Scientist: The target is a DUF2829 domain-containing protein from Methyloglobulus: MNKSWSDSLKEATRQALQDCWPLSEDGCLHMKNGNGSFGTMRSGDLLDEKWLIKDKKTGAEYLYTSIDELIASGWAVD

The starting antibody Fv, numbered sequentially along each chain, is: VH: EVQLQQSGPELVQPGASVKISCKTSGYTFTDHNMHWVKQSHGKSLEWIGGIMTASGYTSYKQSFKDKATLTVDKSSSTAYMELNSLTSEDSAVYYCATDRLAYWGQGTLVTVSA VL: DILLTQSPAILSVSPGERVSFSCRASQSISRFLHWFQQRINGSPRLLIEYASRSISGIPSRFSGSGSGTDFTLTINSVESEDIADYYCQQNYGDVSTFGSGTKLEIK

Colleague: All structures and binding outcomes here are predictions, untested by experiment.

Scientist: What does VL Y92G/D94S do?

Colleague: Predicted binding is greatly reduced. These CDR-L3 edits remove packing against the target's G27 and P22, along with a backbone hydrogen bond to its L23. The loop seems to lose its hold, though neither edit can be singled out.

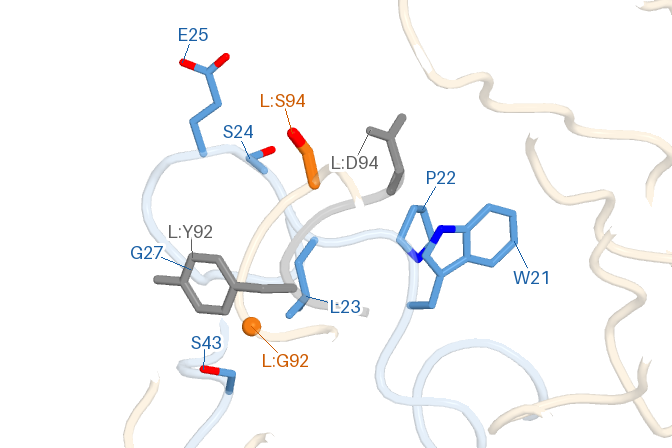
VL Y92G/D94S near target P22, L23 and G27, with old side chains gray, new ones orange and target residues blue. Here and below, any dashes link polar atoms that lie close in one sampled model; the text counts only contacts that most of the models share.

Scientist: And VL F32L/G93D?

Colleague: This mutant ranks lower. In CDR-L1, leucine keeps the ring's contacts with target S43 and L47 but misses C20 and L23. VL D93 loses the backbone hydrogen bond to target L23, which may matter more.

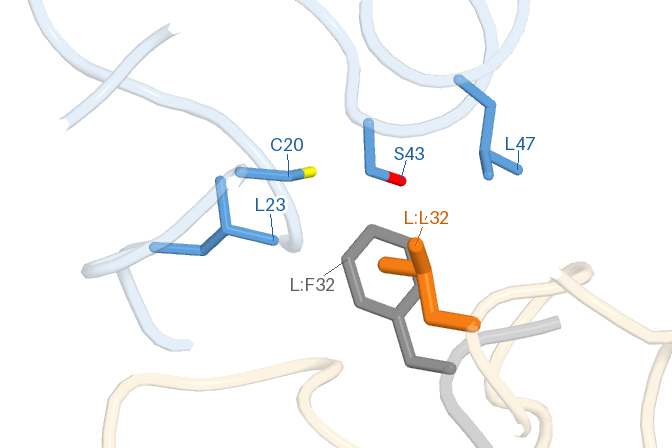
VL F32L beside target C20, L23, S43 and L47.

Scientist: What about VH N33S, in CDR-H1?

Colleague: Predicted binding is improved, and this becomes the template. Serine still hydrogen-bonds to target D19 and rests against W21, while giving up a bond to W21's backbone. A smaller polar side chain probably fits here more easily.

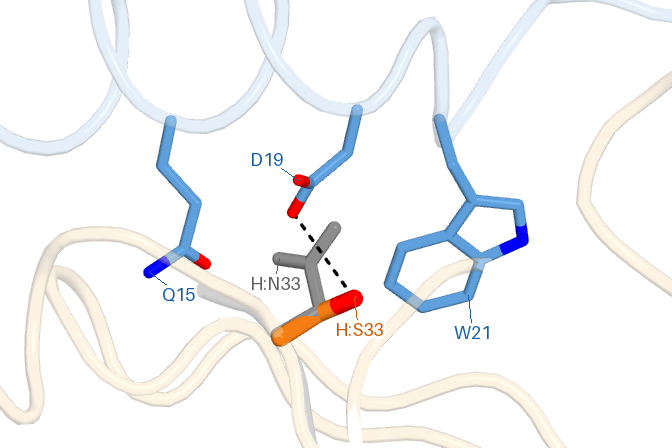
VH N33S with target Q15, D19 and W21.

Scientist: How does VH S33Y with VL F32W fare?

Colleague: It is predicted to bind far more weakly. No reliable bound arrangement emerges, so the new contacts are unknown. Both positions already lie against the target, and larger rings may crowd it.

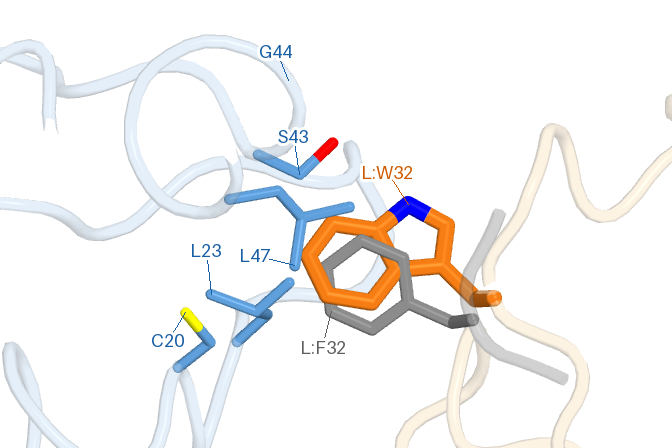
VL F32W, laid onto the template's pose, near target C20, L23, S43 and L47.

Scientist: And VH H35L with VL F32G?

Colleague: The pair is predicted to be very harmful. VH L35 abandons the histidine's packing on target W21, and VL G32 only grazes L47. Thinning two contact patches at once is a plausible cause.

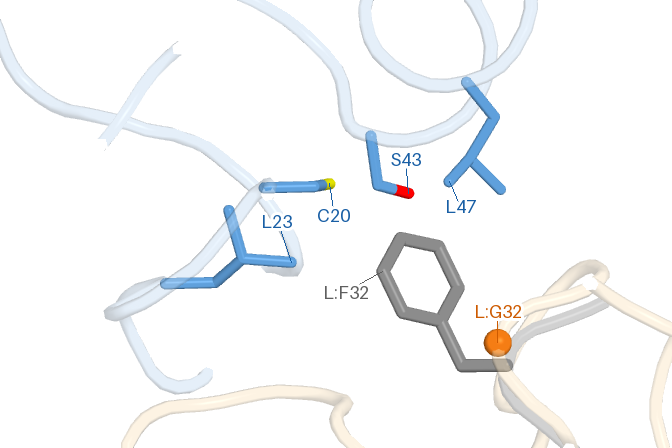
VL F32G near target C20, L23, S43 and L47.

Scientist: What happens with VH D99G and VL N91Q?

Colleague: Predicted affinity is higher, so both join the template. In CDR-H3, glycine removes a negative charge beside target D19, presumably easing repulsion. The longer VL Q91 packs against target W21, which asparagine only brushed. Either could be responsible.

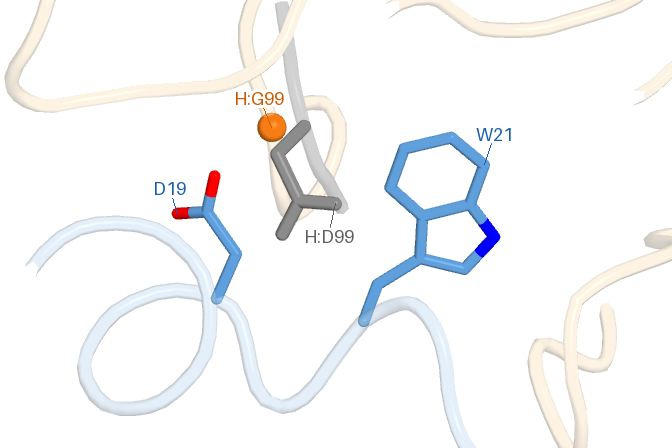
VH D99G near target D19 and W21.

Scientist: How about VH S55I with VL D94S?

Colleague: This mutant is predicted to bind more tightly and becomes the template. In CDR-H2, isoleucine's nonpolar bulk covers the helical target residues S8 and A12, which serine hardly reached. VL S94 stops packing on P22 but keeps backbone bonds to W21 and L23. Since D94S is tolerated here, Y92G looks the likelier problem in the first mutant.

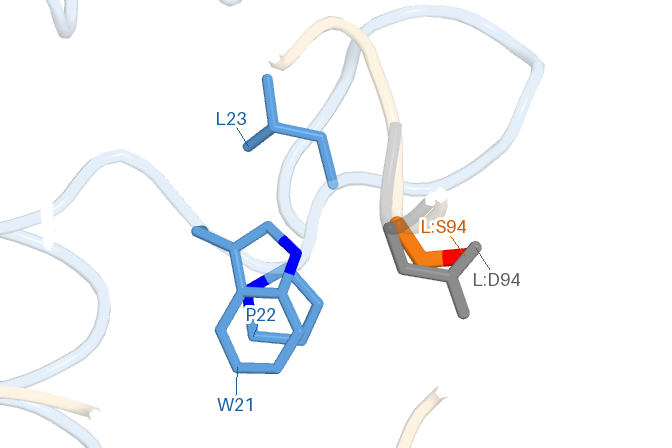
VL D94S beside target W21, P22 and L23.

Scientist: And VH I51Y with VL Q91Y?

Colleague: Predicted affinity is lower. VH Y51 stays marginal to the interface, and VL Y91 packs on target W21 as glutamine did. Framework VH K74 loses its bonds to target S8 and E11, but the contacts offer no clear explanation.

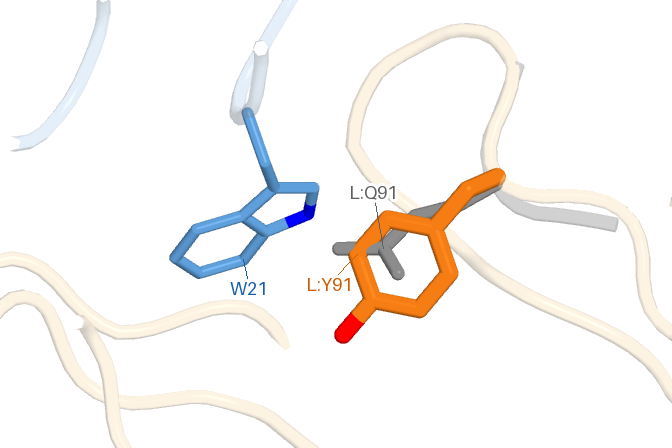
VL Q91Y beside target W21.

Scientist: What does VH D31S with VL V95T give?

Colleague: Predicted binding is essentially unchanged, so the template stays. VH 31 bonds to target Q18 through its backbone, which serine does equally well. VL T95 gains only a glancing touch on W21.

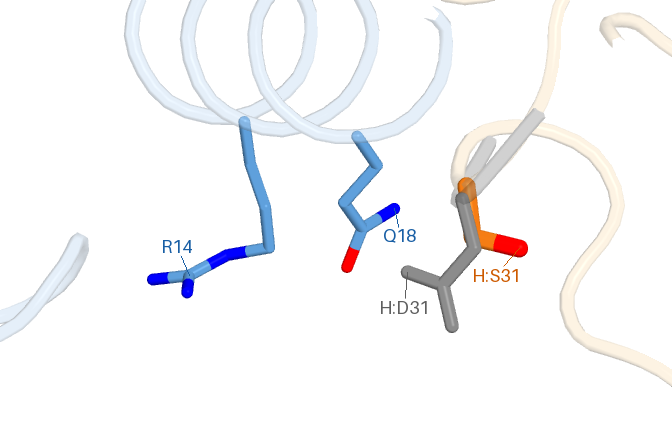
VH D31S near target R14 and Q18.

Scientist: Suppose VH D31S is paired with VL S96M?

Colleague: It ranks about level with the template. The bond to target Q18 persists, and methionine reaches W21, which VL S96 did not. However, VL Q91 stops packing there, so one contact seems to replace another.

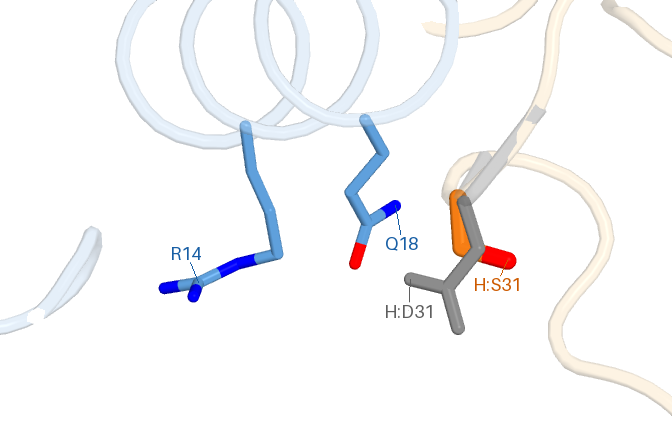
VH D31S with target R14 and Q18.

Scientist: And VL S96M alone?

Colleague: It is predicted to be harmless, without helping. Methionine again takes over packing on target W21, while VL Q91 bonds to the backbone of D19 and C20. The template is kept.

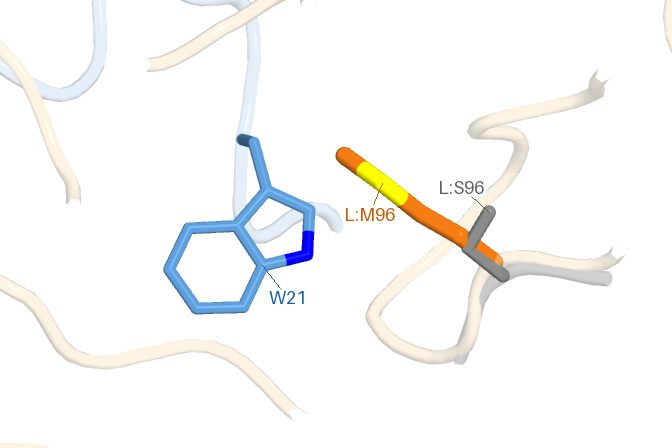
VL S96M beside target W21.

Scientist: What about VH G99K with VL G93P?

Colleague: Predicted affinity stays about the same. Lysine might complement target D19 but makes no lasting contact. Proline keeps the backbone bond to target L23 and packs along L23 to E25, while VL S94 loses its own bond to L23. Neither edit is adopted.

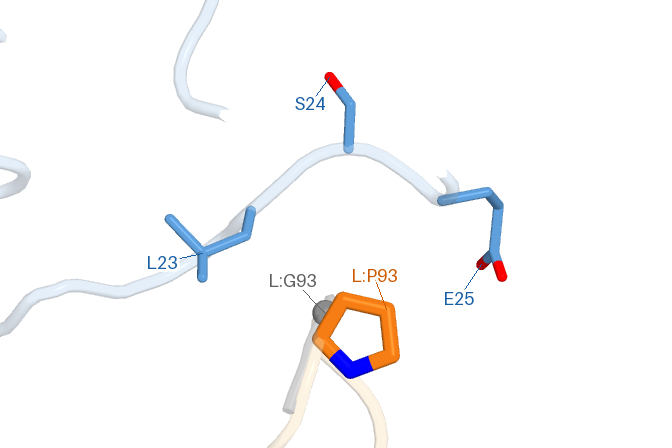
VL G93P along target L23, S24 and E25.

Scientist: How does VL F32I do?

Colleague: Predicted binding is about unchanged, so phenylalanine stays. Isoleucine retains only the packing on target L47, suggesting that the ring's contacts with C20, L23 and S43 are dispensable. That points toward G93D in the earlier F32L/G93D mutant, without proving it.

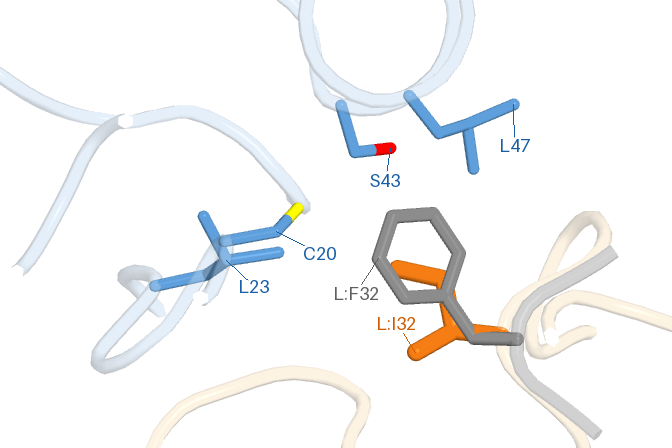
VL F32I near target C20, L23, S43 and L47.

Scientist: And VH T53N/R100W?

Colleague: The pair is predicted to be neutral and is not carried forward. Asparagine loses threonine's hydrogen bonds to target Q15, and tryptophan merely skims Q18 and D19, which arginine engaged. VH S33 and M52 gain packing on Q15, perhaps compensating.

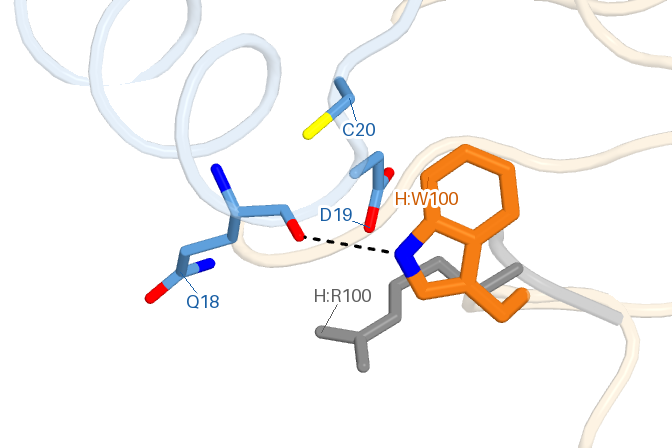
VH R100W near target Q18, D19 and C20.

Scientist: What does VH D31S do by itself?

Colleague: It ranks alongside the template, which stays. The backbone bond to target Q18 survives. As in both pairings, VH K74 loses its salt bridge to target E11, so that bridge appears expendable.

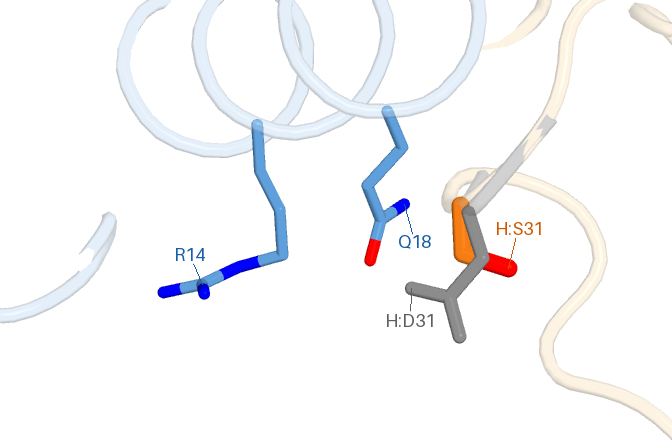
VH D31S beside target R14 and Q18.

Scientist: And VH S33N with VL R31Q?

Colleague: Predicted binding is reduced. Asparagine still bonds to target D19 but undoes the earlier helpful edit. In CDR-L1, glutamine loses arginine's salt bridge to target D48 and its packing on L47. Both may contribute.

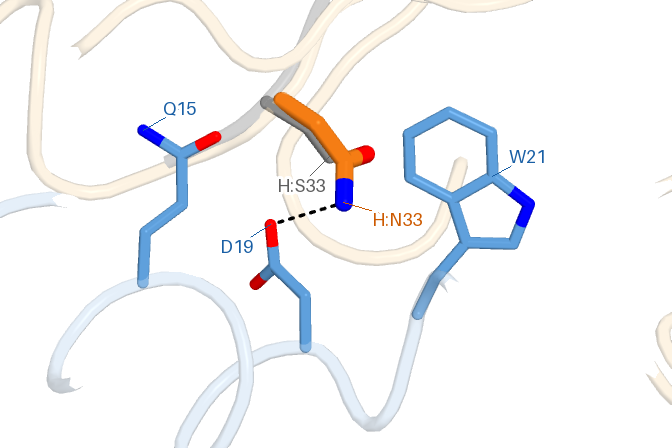
VH S33N with target Q15, D19 and W21.

Scientist: Which design is best overall?

Colleague: The template carrying VH N33S/S55I/D99G and VL N91Q/D94S. It ranks far above the start, with a confidently predicted interface: VH: EVQLQQSGPELVQPGASVKISCKTSGYTFTDHSMHWVKQSHGKSLEWIGGIMTAIGYTSYKQSFKDKATLTVDKSSSTAYMELNSLTSEDSAVYYCATGRLAYWGQGTLVTVSA VL: DILLTQSPAILSVSPGERVSFSCRASQSISRFLHWFQQRINGSPRLLIEYASRSISGIPSRFSGSGSGTDFTLTINSVESEDIADYYCQQQYGSVSTFGSGTKLEIK

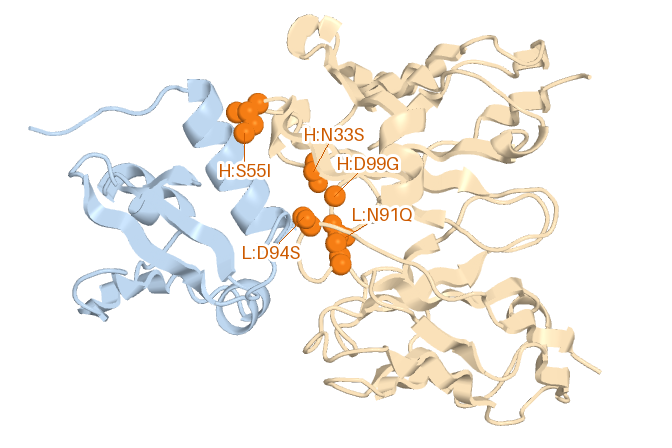
The final complex, with the target pale blue, the binder pale orange and changed side chains as orange spheres.

Scientist: So what does this target want from a binder?

Colleague: The predictions favor a small polar residue at VH 33, bonding to target D19, with no acid nearby at VH 99. They favor packing around target W21 from VH H35, VH M52 and VL Q91, and nonpolar bulk at VH 55 against target S8 and A12. The support for VH 55, VH 99 and VL 91 comes from paired edits.

On the light chain, they favor backbone bonding from VL 93 and 94 to target L23, keeping VL Y92, phenylalanine or isoleucine at VL 32 against target L47, and probably VL R31 opposite target D48. They disfavor enlarging VH 33 and VL 32 together, as well as the combinations that put glycine at VL 32 or 92, aspartate at VL 93, or tyrosines at VH 51 and VL 91.